Engineer: A proline on an exposed strand stands out at this site, offering its ring to whatever lies across the sheet. The target is an MliC family protein from Paracoccaceae, and the binder is a 63-residue minibinder.

Target: MKRVAALMASGALASGAWAQEPATVPLDYQCENGARFALALDRQDDLIYGAILGRPVLLEHVISGSGARYAERDAADRGGRYELWMKGDEAMLNWTTGEDSLTLLSGCRIVE

Starting binder: QQKYTLEEALRYKKEGSKLMEKLRKRKKDAPESAKNVMDAFIKNLEEMIEEMLEEALEAELEQ

Folding the sequences together gives this model.
């Protein structure tokens, strides 16, 4: 009887099954005013990054009471910081200065 | 409008280079749409770091 063959099949199955969830997820948004932007979520490090208006952005997870909120950590060269607020399949892109917040884009949804 | 010292610019270069190296490795297994975003981020970050260093060095030499 071929008991060794069963062990080989088990090893092959383990190798193939882990690839079903990528560590990096595209976030390709289109907003209610027609604007579109694309970011990437790094699930391993819990970061969002990409380019907005030709500028690199790196957004870190911030504690939020509702939804998921990611914001730039460093002081921006323009006196404020980008913030992405995600709830369900919708998002808003904000510009924050200290405690104040200005919504730049709203009604943003992932597109395919 | 924010100015960076040479020390700060070098710190951004060090941390940015580490992040970009990690992303280049991670890109190999990423979906194609994520690869495009990762490439755009890396390109713009490299350009920003070069600009920061150039500006910081110029400011240091003008003092």

Analyst: All structures and outcomes here are computed predictions, with nothing measured. That proline is the target's P56. The binder's second helix meets it with F41, N44, L45 and M48, while the first helix offers K22 and R26 to an acidic target patch.

Engineer: The first trial changes the binder by L23M, V37W and F41S. Is that predicted to be favourable or unfavourable for binding?

Analyst: Strongly unfavourable, with no reliable pose. Originally L23 rests on target Y49, V37 on A38, L39 and A40, and F41 on Y49, G50 and P56. Tryptophan may crowd the sheet while serine leaves a gap, but the effects cannot be separated.

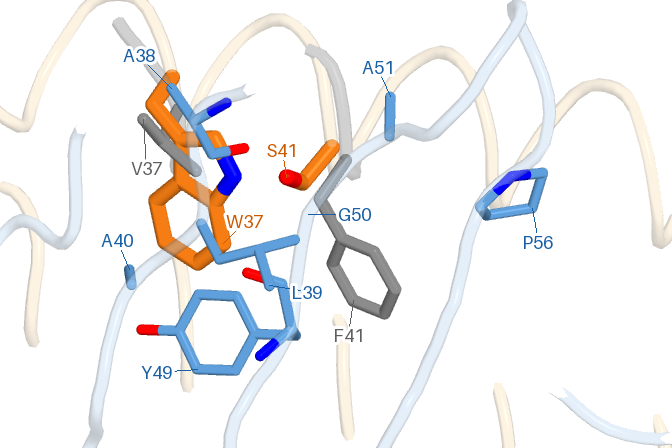
V37W and F41S overlaid on the earlier pose near target A38, A40, Y49 and P56, with old side chains gray, new ones orange and target residues blue. In every panel, a dashed line is a polar contact in that particular model; only those that persist from model to model count as bonds in the text.

Engineer: Would a variant with Y4F, L19Q and V37T be expected to outcompete the starting design?

Analyst: No, it would plausibly lose by far, and its placement is uncertain. Y4 and L19 only graze target D77 and L58. Threonine keeps V37's shape but brings a hydroxyl to a nonpolar patch, one possible cost among these swaps.

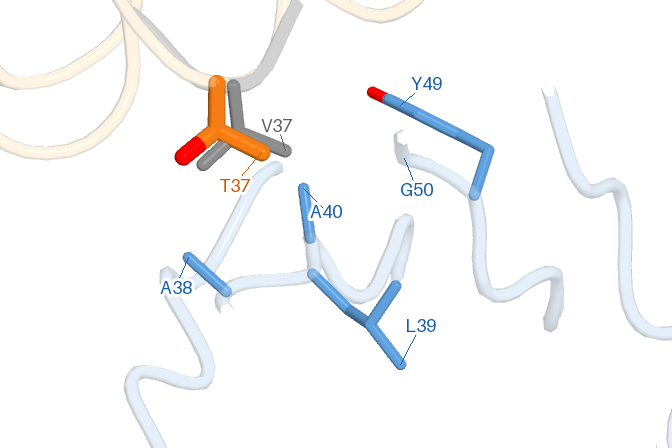
V37T overlaid on the earlier pose near target A38, L39 and A40.

Engineer: Consider R26Y, F41M and M48F. Do they raise, lower or preserve predicted binding?

Analyst: They lower it sharply, leaving no dependable pose. Tyrosine cannot replace R26's salt bridges to target D42 and D45. Two side chains that cover target P56 also change shape, so the blame may be shared.

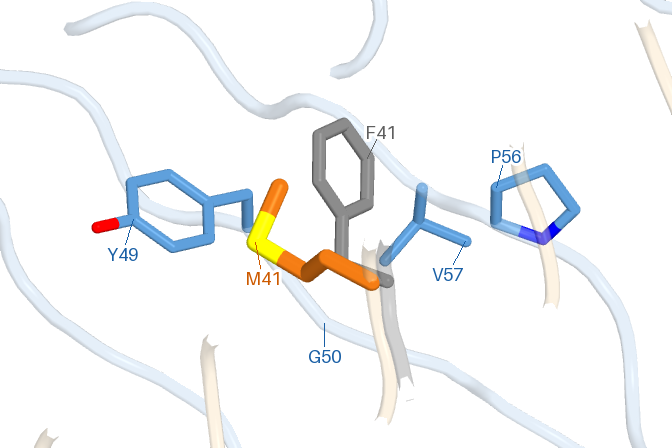
F41M overlaid on the earlier pose near target Y49, G50 and P56.

Engineer: Is modelled binding better after L23F, A34L and F41M?

Analyst: It is much worse, and the binder finds no clear position. L23 against target Y49 and A34 against target P26 both grow, which could hold the helices off the sheet. F41 loses its flat ring too.

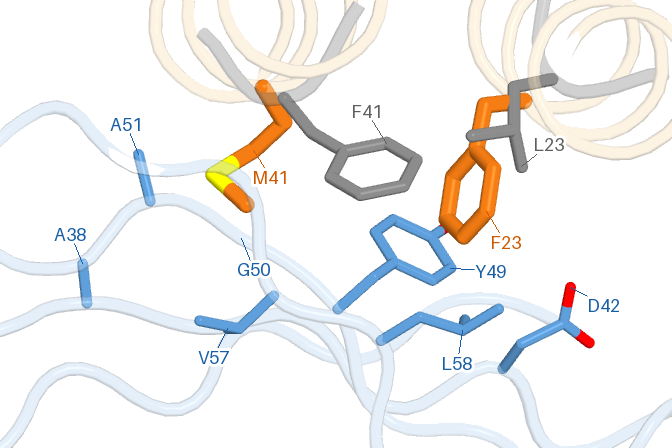
F41M and L23F overlaid on the earlier pose near target D42, Y49 and G50.

Engineer: Is predicted binding enhanced by N44A?

Analyst: Yes, greatly, and this variant becomes the current lead. Asparagine lies against target G54 and P56, whereas alanine meets R55 and P56. Its methyl probably fits closely without burying a polar amide, and alanine also favours a helix.

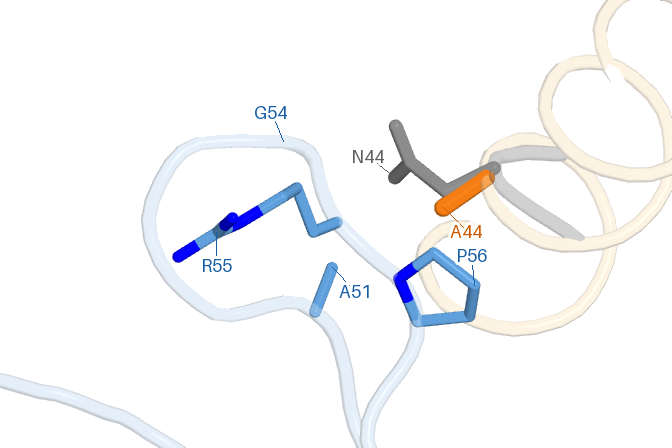
N44A beside target G54, R55 and P56.

Engineer: What do Q2K, E47K and M48E do to the computed strength of the complex?

Analyst: They strengthen it, and all three join the current lead. Position 2 still just brushes target D77, position 47 has no lasting contact, and glutamate rests on target P56 as methionine did. The new charges may suit nearby target D77 and R78, but the contacts single out no swap.

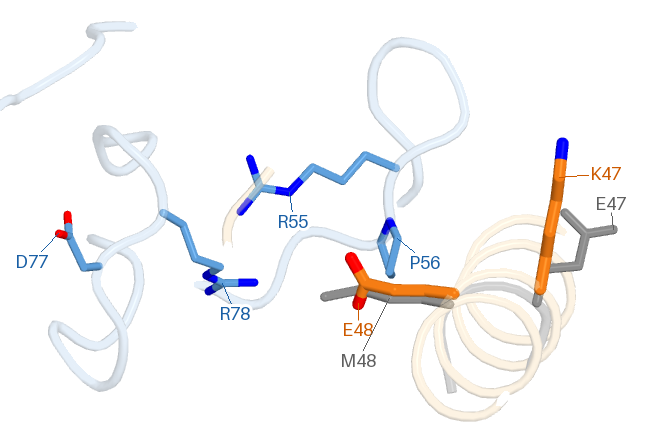
M48E and E47K near target R55, P56, D77 and R78.

Engineer: Does E48I look favourable or unfavourable in the prediction?

Analyst: Unfavourable, so E48 stays. Both side chains touch target P56, so that contact does not explain the loss. Glutamate may better suit an edge near target arginines, and branched isoleucine is less comfortable in a helix.

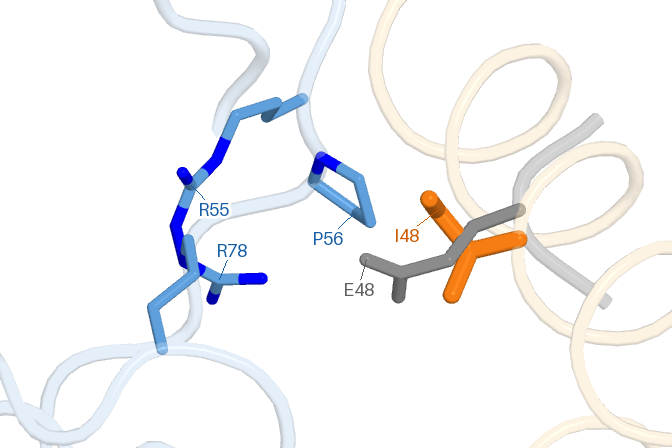
E48I beside target R55, P56 and R78.

Engineer: Would P31L, F41M and A44L be expected to outcompete the current lead?

Analyst: No, they would plausibly lose badly, and no pose is convincing. The binder's loop loses the proline that meets target P22, and F41 loses its ring. Leucine may also be too large where A44 sits against target R55 and P56.

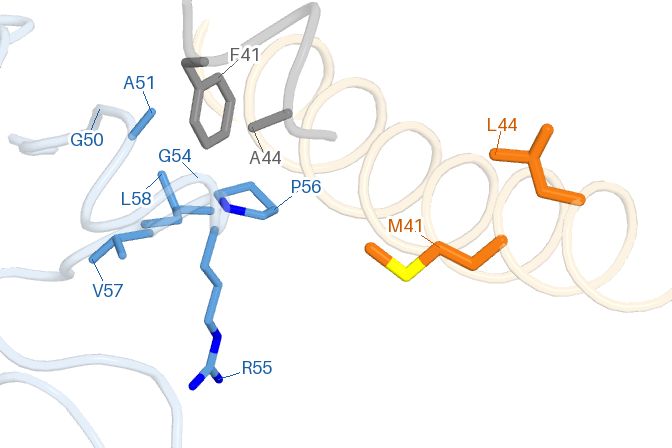
F41M and A44L overlaid on the earlier pose near target G50, R55 and P56.

Engineer: Consider F41Y. Does it raise, lower or preserve modelled binding?

Analyst: It roughly preserves it, and the current lead keeps F41. Either ring covers target Y49, G50, P56 and V57. Glycine has no side chain, so G50 likely leaves a flat floor for a ring, with the added hydroxyl making little difference.

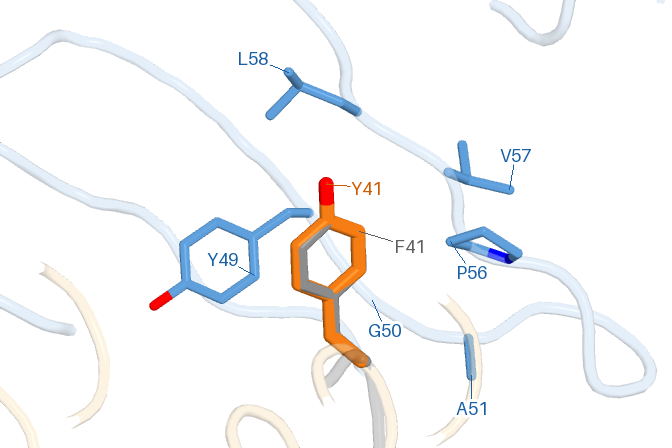
F41Y beside target Y49, G50, P56 and V57.

Engineer: Is predicted binding better after L19A, A30V and F41Y together?

Analyst: No, it is worse. Y41 keeps the ring's contacts and V30 still meets target T24, but A19 loses a faint touch on target L58. Binder P31 and M38 also leave target P22 and T24. Since F41Y alone looks neutral, L19A, A30V or both are the likelier cause.

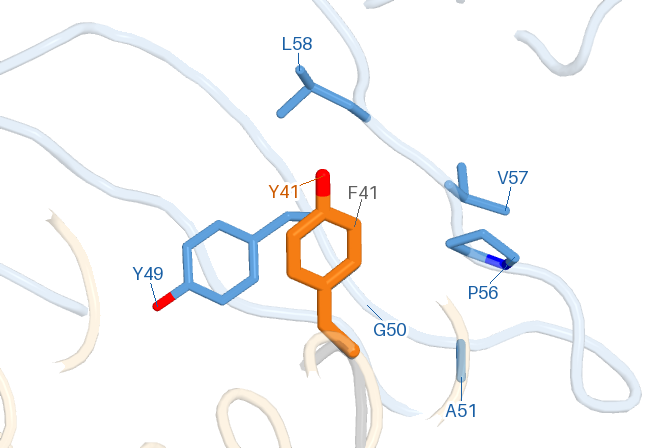
F41Y near target Y49, G50, P56 and L58.

Engineer: Do A40I, F41L and A44T enhance computed binding?

Analyst: No, they greatly diminish it, and docking becomes unreliable. The binder's A40 only skims target A51, and its A44 lies against target R55 and P56. Branched replacements could crowd both spots, just as the ring between them disappears.

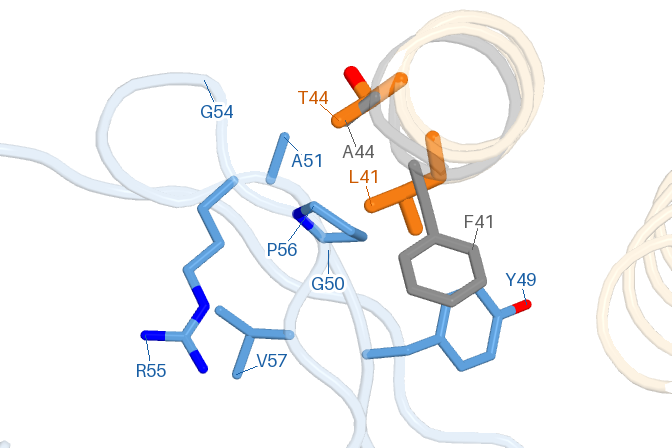
F41L and A44T overlaid on the earlier pose near target G50, A51, R55 and P56.

Engineer: What are A30H, A44K and L45K predicted to do to the complex's strength?

Analyst: Weaken it severely, with no settled pose. A30 sits against target T24, and A44 and L45 both meet target P56. Two lysines would bring charge into nonpolar packing beside target R55, a plausible penalty, though the histidine may contribute.

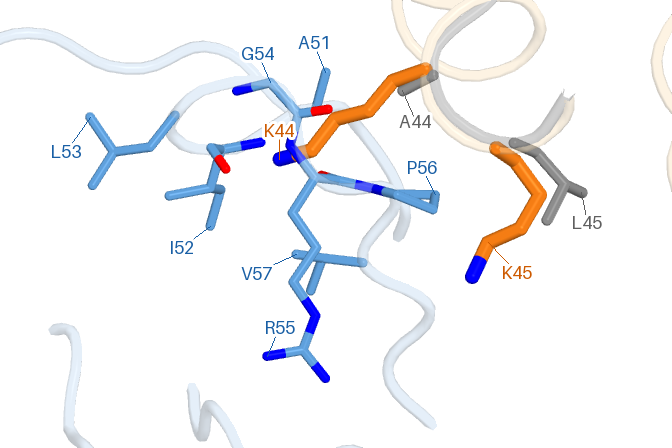
A44K and L45K overlaid on the earlier pose near target G54, R55 and P56.

Engineer: Are G16S, R26K and S33A favourable or unfavourable for modelled binding?

Analyst: Favourable, and the current lead takes all three. K26 keeps the salt bridges to target D42 and D45 but gives up touching Q44. A33 meets target P26 as serine did, S16 makes no lasting contact, and M38 leaves target T24. With no contact gained, steadier helices from G16S and S33A are only a possible explanation.

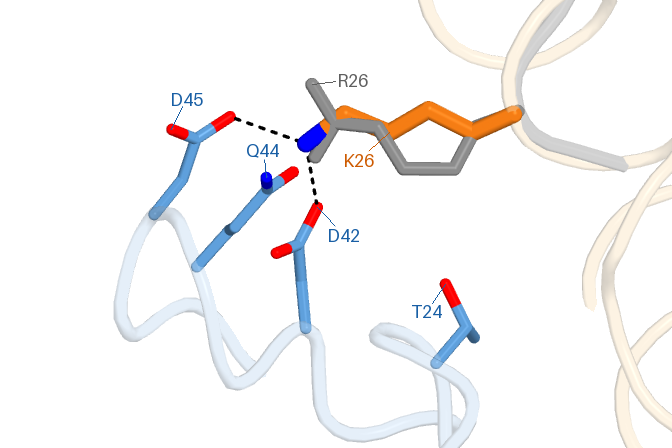
R26K beside target D42, Q44 and D45.

Engineer: Would the variant with P31T, E32P and V37A be expected to outcompete the current lead?

Analyst: No, plausibly it would lose. T31 trades packing on target P22 for a faint touch on P26, and position 32 stays clear of the target. A37 keeps target L39 and A40 but loses A38. K26 gains packing on target D42, which apparently does not make up for the losses.

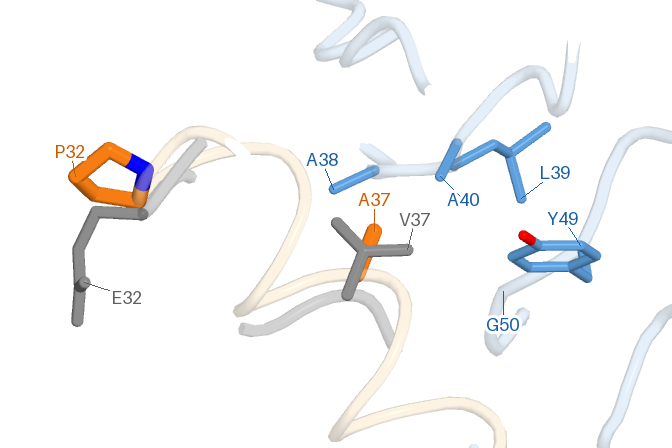
V37A and E32P, shown with target A38, L39 and A40.

Engineer: Consider F41L alone. Does it raise, lower or preserve predicted binding?

Analyst: It lowers it drastically, and no trustworthy pose remains. In the current lead, F41 spans target Y49, G50, P56, V57 and L58. Leucine is hydrophobic too, so this isolated swap suggests the patch needs the breadth and flatness of a ring.

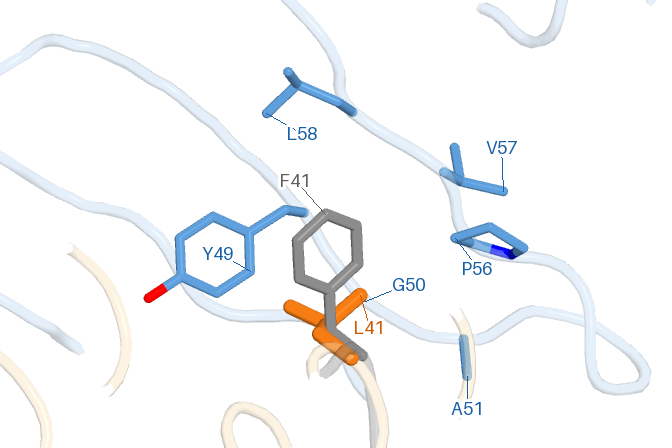
F41L overlaid on the earlier pose near target Y49, G50, P56 and L58.

Engineer: Is computed binding better after A30S, A34M and F41W?

Analyst: No, far worse, and the binder shifts to another pose. S30 loses a light touch on target T24, and M34 moves from target T24 and P26 to W95 and L102. W41 lies among target L53, Y82, L93, L104 and L105, hydrogen bonding to the L104 backbone. The larger side chains may not fit the original site.

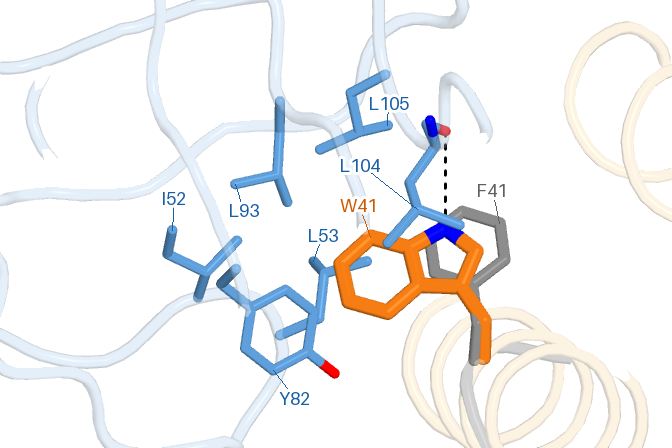
F41W with the old binder laid onto the new pose, near target L53, Y82, L93 and L104.

Engineer: Is binding predicted to be enhanced by D29N, A40E and F41W?

Analyst: No, it is heavily diminished, with no credible pose. Binder D29 and A40 only graze target P22 and A51. Tryptophan may overfill F41's place, although glutamate beside that nonpolar patch could also hurt.

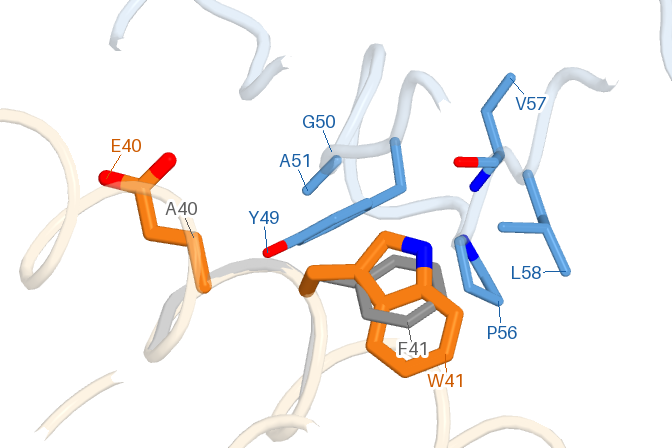
F41W and A40E overlaid on the earlier pose near target G50, A51 and P56.

Engineer: What do L23Q, D29G and F41G do to the modelled strength of the complex?

Analyst: They weaken it greatly, leaving the binder's position unresolved. Target Y49 loses both L23 and F41 as nonpolar partners. The two glycines may loosen the binder's helices as well.

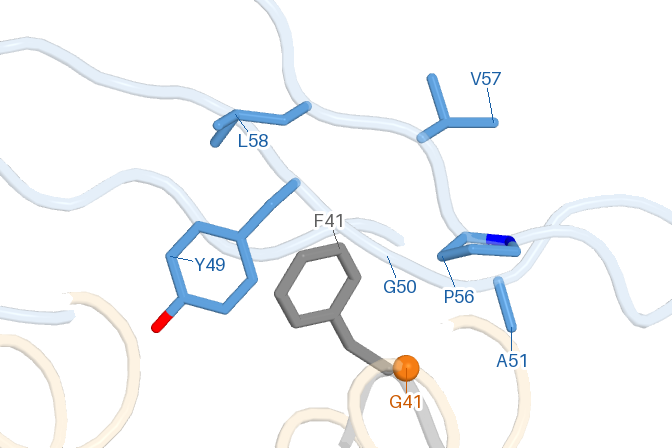
F41G overlaid on the earlier pose near target Y49, G50 and P56.

Engineer: Are K2R, F41S and L45I predicted to be favourable or unfavourable?

Analyst: Very unfavourable, without a well-defined pose. K2R keeps the charge near target D77, and L45I reshapes a contact with target P56. Losing the ring is the likeliest cause, given F41L alone, though serine is not tested by itself.

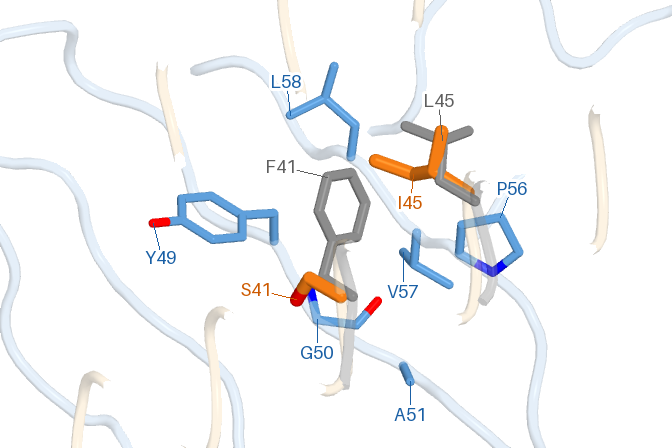
F41S and L45I overlaid on the earlier pose near target Y49, G50 and P56.

Engineer: Which design comes out best overall?

Analyst: The one carrying Q2K, G16S, R26K, S33A, N44A, E47K and M48E. Its predicted binding is far better than the start's, with a confidently modelled interface.

Final binder: QKKYTLEEALRYKKESSKLMEKLRKKKKDAPEAAKNVMDAFIKALEKEIEEMLEEALEAELEQ

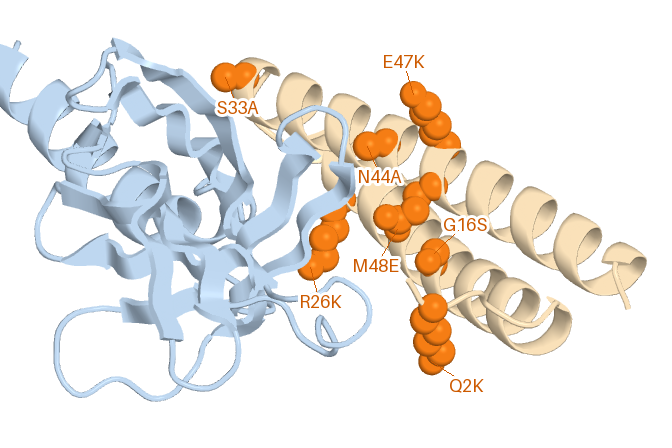
The whole final complex, with the target pale blue, the binder pale orange and side chains that differ from the start as orange spheres.

Engineer: What does this target want from a binder?

Analyst: The predictions favor phenylalanine at binder position 41, over target Y49, G50 and P56, with tyrosine about equal. Around target P56 they favor a small alanine at 44 and glutamate over isoleucine at 48. In the final model, E48 also forms a salt bridge with target R78, and binder Y4 hydrogen bonds to target D77.

Support for the rest comes from contacts and combined swaps. Binder L23 and M38 cover target Y49, L45 meets P56, and V37 spans A38 to A40. Small alanines at 33 and 34 lie against target P26, and the binder's P31 meets target P22. Positive side chains at 22 and 26 pair with the target's D42 and D45 patch.

Above all, the predictions argue against losing the six-membered ring at 41. More tentatively, they discourage tryptophan there, bulk at 34 or 44, replacing V37, and charge at 44 or 45.